Designing a minibinder against a bacterial HIT domain-containing protein

The site on this bacterial HIT domain-containing protein poses a problem of mixed chemistry. Valine, isoleucine, leucine and phenylalanine side chains offer greasy surface to cover, but histidines and charged groups lie among them, and burying a polar group without a partner is costly. All structures here are computed, and every effect on binding is a prediction drawn from how the modelled interface scores, with nothing measured.

Target sequence: MSDCVFCKIISGDIPSHKLYEDDVTLAFLDIHPVNAGHVLIVPKAHFENFAQTPKETVAALMDLSQRLAPAVLKAVGADAFNLSTNNGRAAGQLIAHTHFHLIPRFPTDGHKMWHGSDEHQDFAAVALKIKECVGRSA

Starting binder sequence: QPRSREELEEEARLYDEILDILYEMIYDGGDDEEAYERVLRLMEEAAAGSGPDMEELTQKYRDGSSDLEVVYWIIFMRYEAVRARLAQ

Folding the sequences together gives this model.
């Protein structure tokens, strides 16, 4: 629980704009939001990323996300949202505490999504390598 | 003694600059000694009128015992509080 900012928010050592709290999860506003109503949804126990988070905790995070989304959209006047989790620095994870982003979206909000490329891929080779890795893990 | 509007405006200006530099240090790879020293000087200036909580945060920043993200979040919440008072 060292110097993790989310752990300090959970303990109350750092203030936040909390939206929901139970024994397992906490939801609060991101202070550098993509759009108004950008919510962070975190487990109270510290896990560094999605892959390390126990399945029952992941289920609790998804349940809370599902319940909060319509309320958040109504509050900010949005009818679309992204639900995402960033894992690893290359994917934009800067705080090593599992968190989901619930981000309201507006048609004119100016934020671009990444898109696919036209680069050639050996799809069969990639699929085979993934299946081999999944088989070893199972 | 209540702080004047000018004192609150100066405090908000200091926090705004601190947050801009910290953002670059944390998210944009701008973490160098010059940025570190600039933030420290600004925090010391802000602490001079803000009481023991800000002095303690400044000391933790000075000695490296708080992560930059922790400092950022605390300064942001202080900035928001000052802005709310200015909007009254």
């Amino acid at each position: 629980m060292s110097d993790c900012v989310f752990c300090k928010i959970i303990s109350g050592d750092i203030p936040s704009h909390k939206l929901y709290e139970d024994d397992v999860t906490l939801a609060f506003l991101d202070i550098h939001p993509v759009n108004a109503g950008h919510v962070l949804i975190v487990p109270k126990a510290h896990f560094e990323n999605f892959a390390q988070t126990p399945k029952e905790t992941v289920a609790a995070l998804m349940d809370l996300s599902q319940r909060l989304a319509p309320a958040v959209l109504k509050a900010v006047g949005a009818d679309a949202f992204n639900l995402s989790t960033n894992n690893g620095r290359a994917a934009g994870q800067l705080i090593a505490h599992t968190h989901f982003h619930l981000i309201p979206r507006f048609p004119t909000d100016g934020h671009k999504m990444w898109h696919g490329s036209d680069e050639h891929q050996d799809f069969a080779a990639v699929a085979l390598k993934i299946k081999e890795c999944v088989g070893r893990s199972a | 003694q209540p702080r004047s509007r000018e004192e609150l405006e100066e405090e908000a200006r200091l926090y705004d600059e601190i947050l801009d530099i910290l953002y670059e240090m944390i998210y944009d790879g701008g973490d160098d000694e010059e940025a570190y020293e600039r933030v420290l000087r600004l925090m010391e200036e802000a602490a001079a009128g803000s009481g023991p909580d800000m002095e303690e945060l400044t000391q933790k920043y000075r000695d490296g015992s708080s992560d930059l993200e922790v400092v950022y979040w605390i300064i942001f919440m202080r900035y928001e509080a000052v802005r709310a008072r200015l909007a009254q």

The binder is a helical protein of 88 residues. At the start, its helix 4 lays V70, Y72, W73, I74, F76 and M77 against a largely nonpolar target surface that includes V5, I9, I14, P15, F28 and I31, while E80 hydrogen bonds to target H17. From helix 1, Y23 reaches target H32 and Y27 reaches target L94, and the loop residue D67 meets target D3. Each variant is compared with the working design, the best one so far. Residues belong to the binder unless marked as the target's.

M54L, in helix 3, scores level with the starting design. Neither methionine nor leucine makes lasting contact with the target, so this exchange of similar nonpolar side chains leaves the interface much as it was. M54 stays.

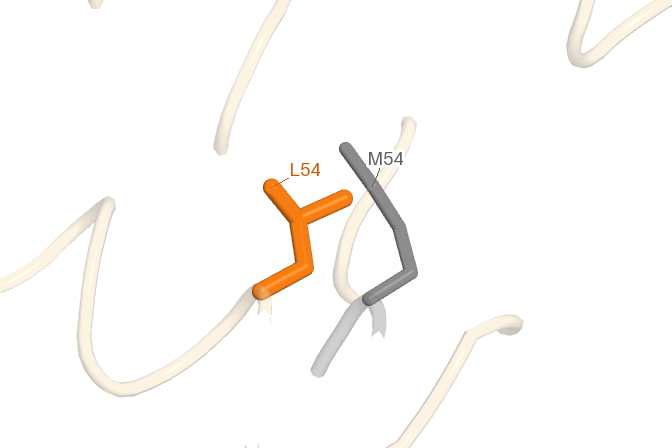
M54L has no target residue near enough to draw; close-ups show the old side chain in gray, the new in orange and target residues in blue. Only one of the repeated predictions is pictured each time, with dashes for its possible hydrogen bonds; a bond that most other predictions lack is treated as absent in the text.

Y23N, in helix 1, also scores about the same. The tyrosine rests against target H32, whereas the smaller asparagine hydrogen bonds to it. Elsewhere, the backbone hydrogen bond between D67 and target D3 disappears. The gains and losses may roughly cancel, and the substitution is not kept.

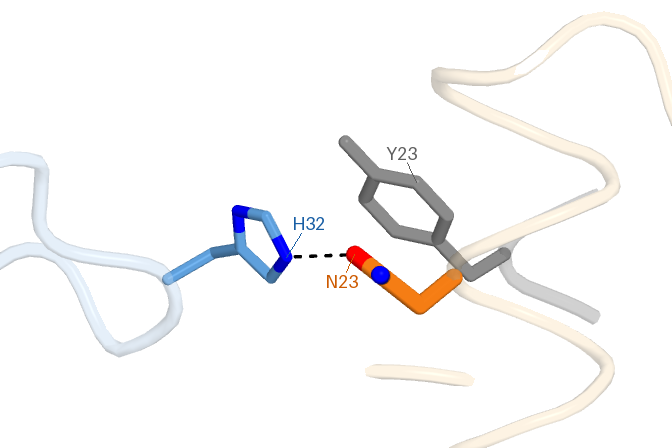
Y23N beside target H32.

S66N leaves the score essentially unchanged. Serine and asparagine both only graze target D3 from this loop position, so the larger amide finds no new partner. The starting sequence remains the working design.

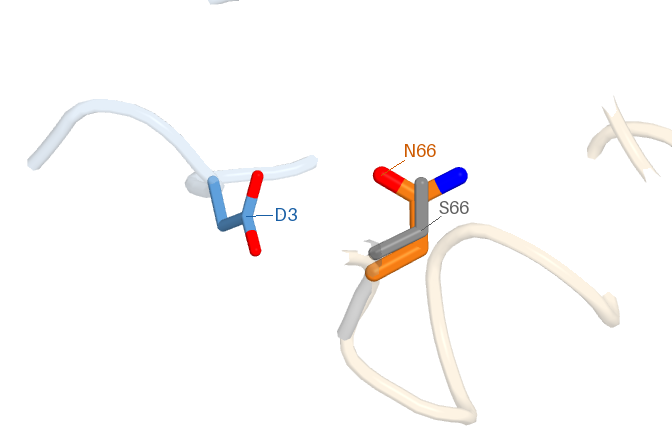
S66N with target D3.

Q1S, at the binder's N terminus, scores on a par with the working design and is set aside. Neither residue engages the target. D67 loses its side-on contact with target D3 in this model, a change with no evident connection to the substitution.

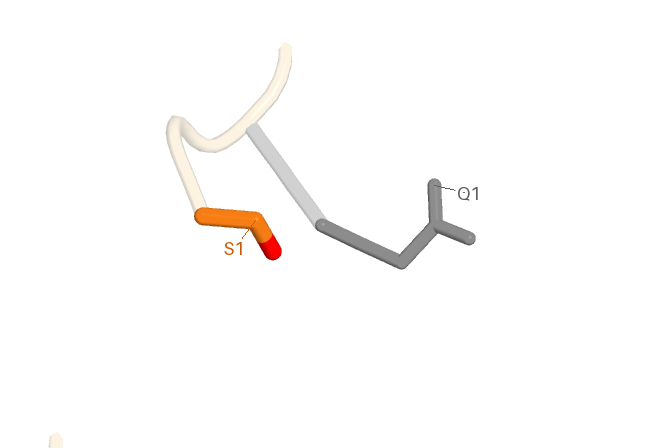
Q1S, with no target residue close enough to show.

M77S, in helix 4, scores neither above nor below the working design. Methionine spans target P15 and H17, while the short serine reaches only P15. The methionine's contact with the histidine therefore appears to contribute little, though the smaller residue brings no benefit either, and M77 remains.

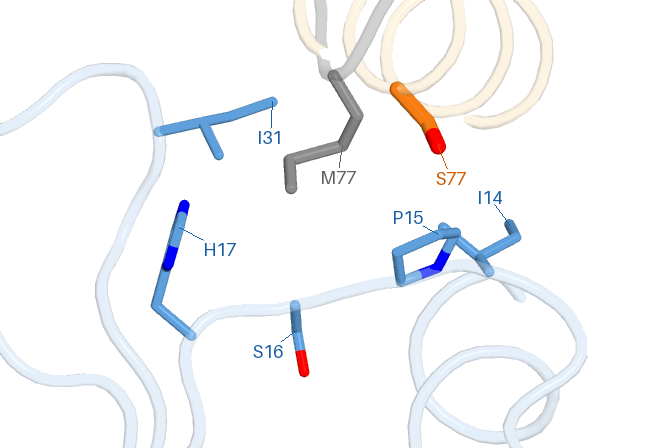
M77S with target I14, P15, S16, H17 and I31.

I26L, in helix 1, comes out about level and is not adopted. The isoleucine has no consistent target contact at this stage, and the leucine variant cannot be placed on the target with confidence. The tie therefore says little about what this position prefers.

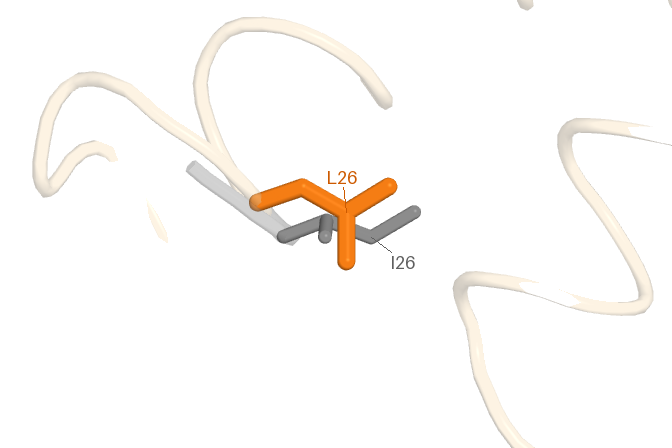
I26L, with no target residue within drawing range.

Y72D, in helix 4, scores far above the working design. The tyrosine lay against target I31; the aspartate instead sits against target H32 and hydrogen bonds to it, and Y27 now touches that histidine too. A carboxylate is a good acceptor for an imidazole NH, and would also be attracted to any positive charge on the ring. The likely lesson is that a short, directed polar contact suits this spot much better than a bulky aromatic. Y72D is carried forward.

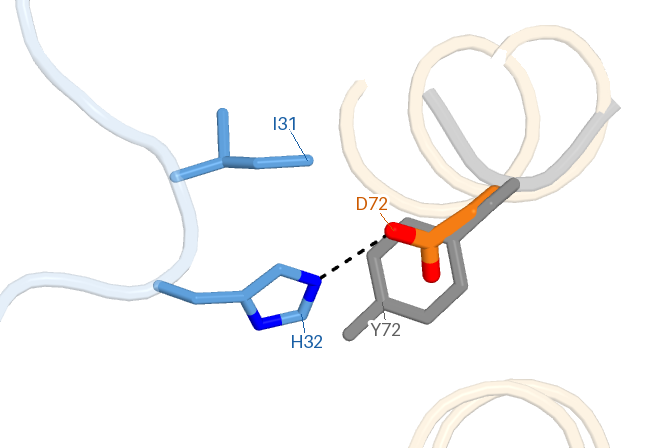
Y72D with target I31 and H32.

S66N, now on the Y72D background, scores level again. The asparagine brushes target K8 as well as D3, but such glancing contacts seem too weak to matter. Serine stays.

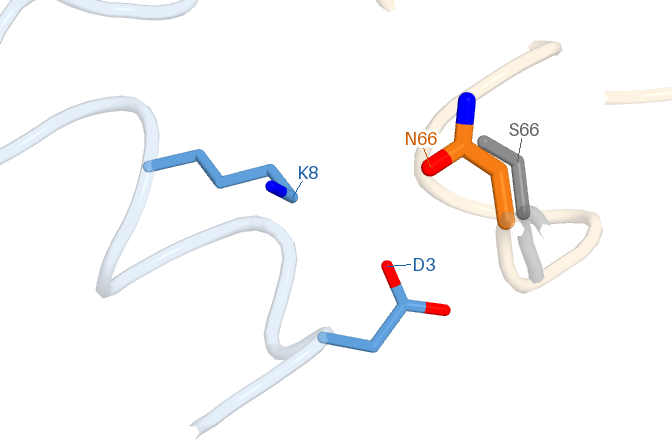
S66N with target D3 and K8.

Y23Q makes no appreciable difference to the score and is not retained. Glutamine lies against target H32 just as tyrosine does. Together with the earlier asparagine, this suggests that position 23 can accompany the histidine without an aromatic ring.

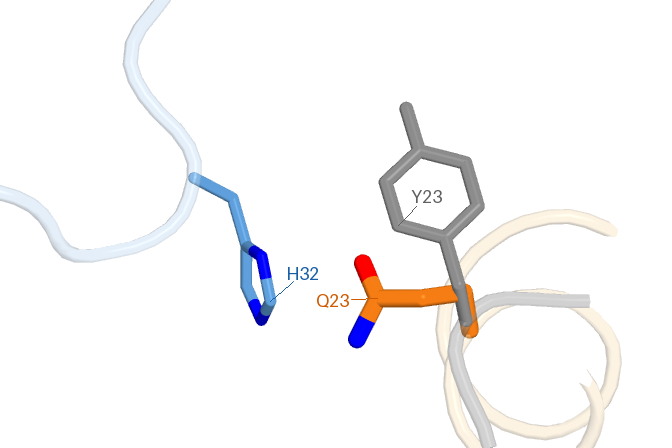
Y23Q next to target H32.

With E80L, in helix 4, the design scores far below the working design. Glutamate both touches target H17 and hydrogen bonds to it, while the leucine variant has no reliably modelled binding arrangement. Leucine cannot accept a hydrogen bond, so the loss of a polar anchor is a plausible cause, although there are no dependable new contacts to confirm it. E80 is kept.

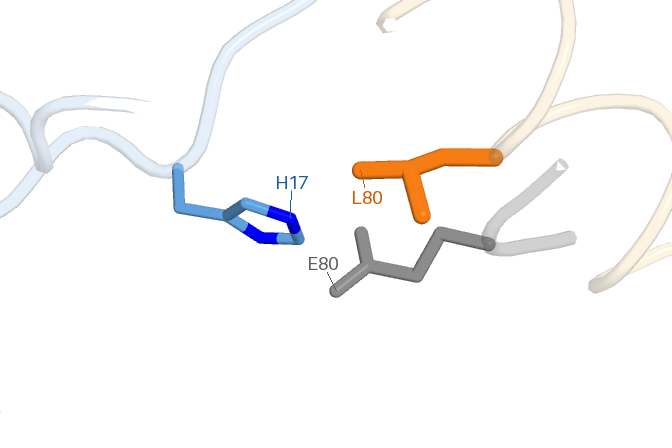
E80L with target H17.

Y27I, in helix 1, scores above the working design. The tyrosine's contacts with target H32 and L94 give way to a backbone hydrogen bond between residue 27 and target R89. In addition, I26 settles against target L94 and E69 against target V5. Since the new bond uses the main chain, the isoleucine probably helps indirectly, with its smaller bulk letting the helix seat differently. The working design now carries Y27I and Y72D.

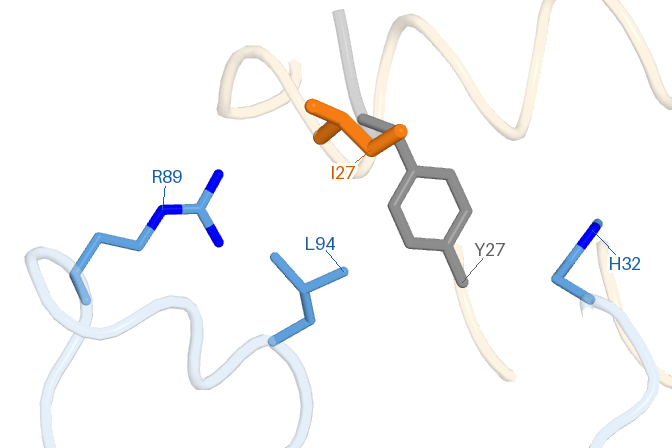
Y27I with target H32, R89 and L94.

The paired variant D67S/M77F scores above that design. In the loop, D67 placed a negative charge close to target D3; serine removes it, keeps the backbone hydrogen bond and adds a side-chain one. In helix 4, phenylalanine covers target S16 along with the P15 and H17 that methionine reached. Nearby, V70 gains contact with target I14 and D72 with target H32, while W73 loses its contact with target I14 and its hydrogen bond to the target P15 backbone. Relief of charge repulsion and broader coverage by a flat ring are both reasonable explanations, but neither substitution is tested alone. Both go forward.

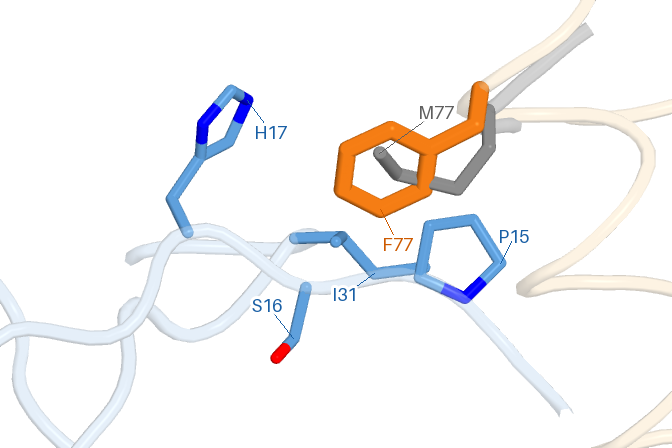
M77F with target P15, S16, H17 and I31.

Y23Q/V70Y scores below the working design and is dropped. Glutamine preserves the contact with target H32. In helix 4, V70 fits among target D3, V5, K8 and I14, but tyrosine retains only K8 and I14. E69 also loses target V5, though W73 regains target I14. Y23Q made no difference on an earlier background, so suspicion falls on a ring too large for the valine's niche, but the pairing leaves this unproven.

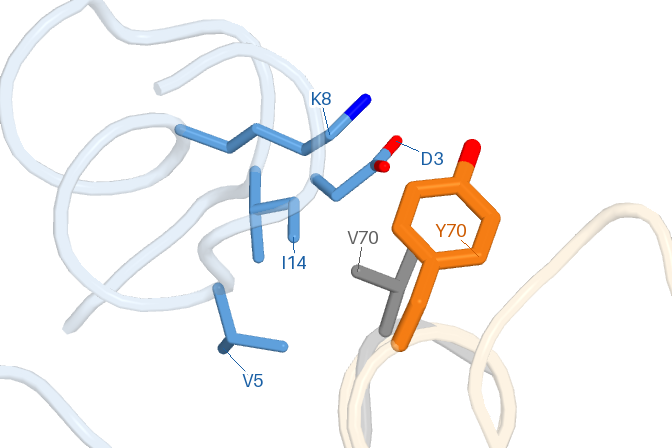
V70Y with target D3, V5, K8 and I14.

For I27E, the score falls below the working design. A glutamate might be expected to pair with target R89, yet it forms no persistent target contact. The backbone hydrogen bonds that both I27 and I26 make to that arginine are lost. The compact, nonpolar isoleucine may hold this part of the helix in a position that neither glutamate nor the original tyrosine supports. I27 stays.

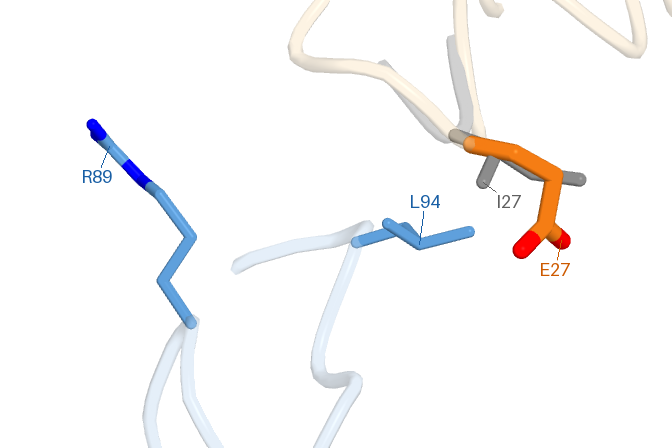
I27E with target R89 and L94.

I26F scores below the working design as well. Phenylalanine still leans on target L94, but the backbone hydrogen bonds to target R89 vanish from both positions 26 and 27. The larger ring may push the main chain out of the arginine's reach, so keeping the greasy contact is apparently not enough. Isoleucine is retained.

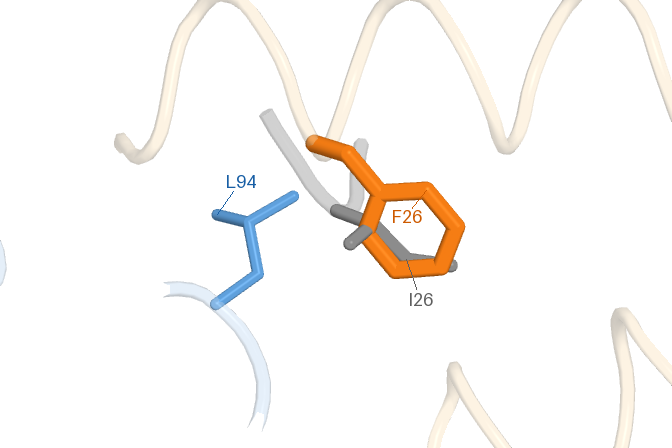
I26F beside target L94.

W73Q, in helix 4, scores about even with the working design. Tryptophan covers target V5, I9, S16, F28 and I31. Glutamine keeps I9 and I31, picks up I14 and hydrogen bonds to the target P15 backbone, while I26 loses its bond to target R89. The new polar contact may offset the lost nonpolar surface, but the contacts do not fully explain why so large a change is tolerated. W73 remains.

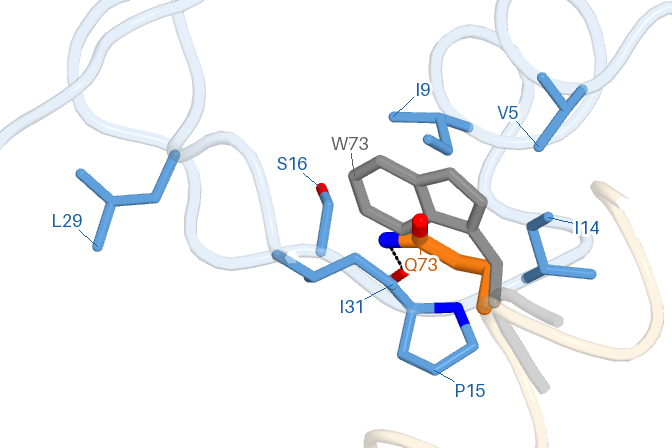
W73Q with target V5, I9, I14, P15, S16, L29 and I31.

F77Y/E80R comes in below the working design and is not kept. Tyrosine maintains the phenylalanine's contacts, adds target I31 and hydrogen bonds to both the backbone and side chain of target H17; W73 also picks up target I14. Arginine, however, loses the glutamate's hydrogen bond and only skims that histidine. Replacing an acceptor with a positively charged donor could outweigh the tyrosine's new contacts, which would agree with E80L, although the two substitutions cannot be separated here.

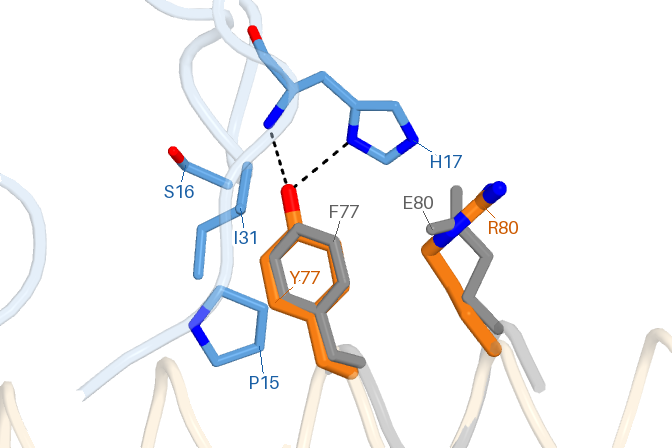
F77Y/E80R with target P15, S16, H17 and I31.

E69D, in helix 4, scores much the same as the working design. Both acids lie against target V5 and I95, so shortening the side chain by a methylene group seems to cost nothing. E69 stays.

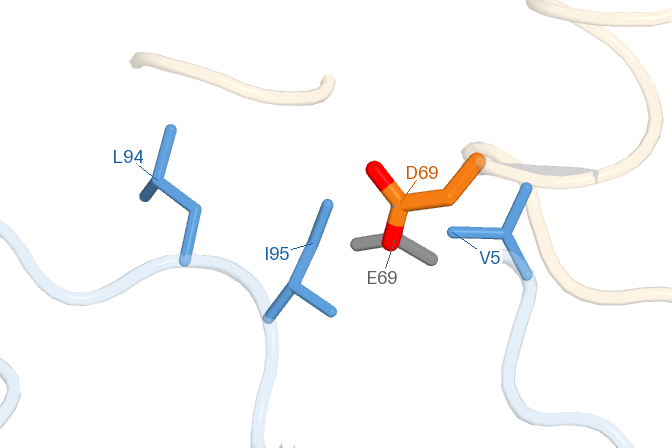
E69D with target V5, L94 and I95.

The best design overall carries Y27I/D67S/Y72D/M77F. It scores far above the starting design, and its interface is predicted with confidence.

Final binder sequence: QPRSREELEEEARLYDEILDILYEMIIDGGDDEEAYERVLRLMEEAAAGSGPDMEELTQKYRDGSSSLEVVDWIIFFRYEAVRARLAQ

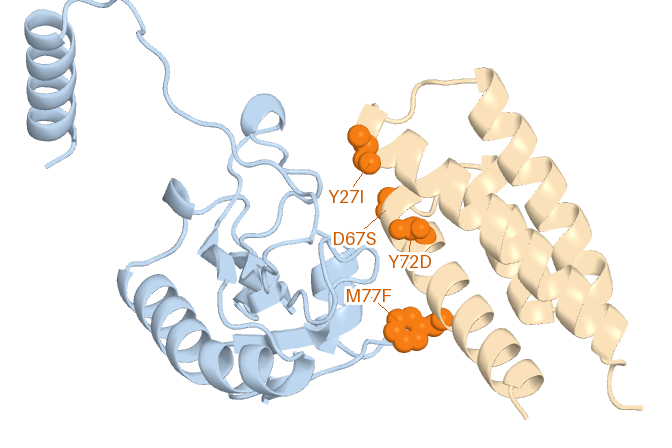
The final complex, with the target in pale blue, the binder in pale orange and side chains that differ from the start as orange spheres.

The predictions favor a binder that covers this target's nonpolar patch and offers an acidic partner to each of the histidines beside it. The strongest evidence is for D72 at target H32 and E80 at target H17. Between them in sequence, W73, F76 and F77 join V70 and I74 to cover the patch. A compact side chain appears to suit position 70, while position 73 tolerates glutamine. Phenylalanine at 77 and a small, neutral hydrogen-bonding serine at 67, facing target D3, are favored as a pair. In helix 1, isoleucines at 26 and 27 go with backbone hydrogen bonds to target R89, and I26 also covers target L94. Positions 23 and 69 touch the target but accept the alternatives tried singly, and substitutions at 1, 54 and 66 make little difference.

The predictions argue against tyrosine at 72, tyrosine or glutamate at 27, phenylalanine at 26 and, above all, leucine in place of E80. With less certainty, because the evidence comes from paired substitutions, they also disfavor arginine at 80, a large ring at 70 and a negative charge at 67 next to target D3.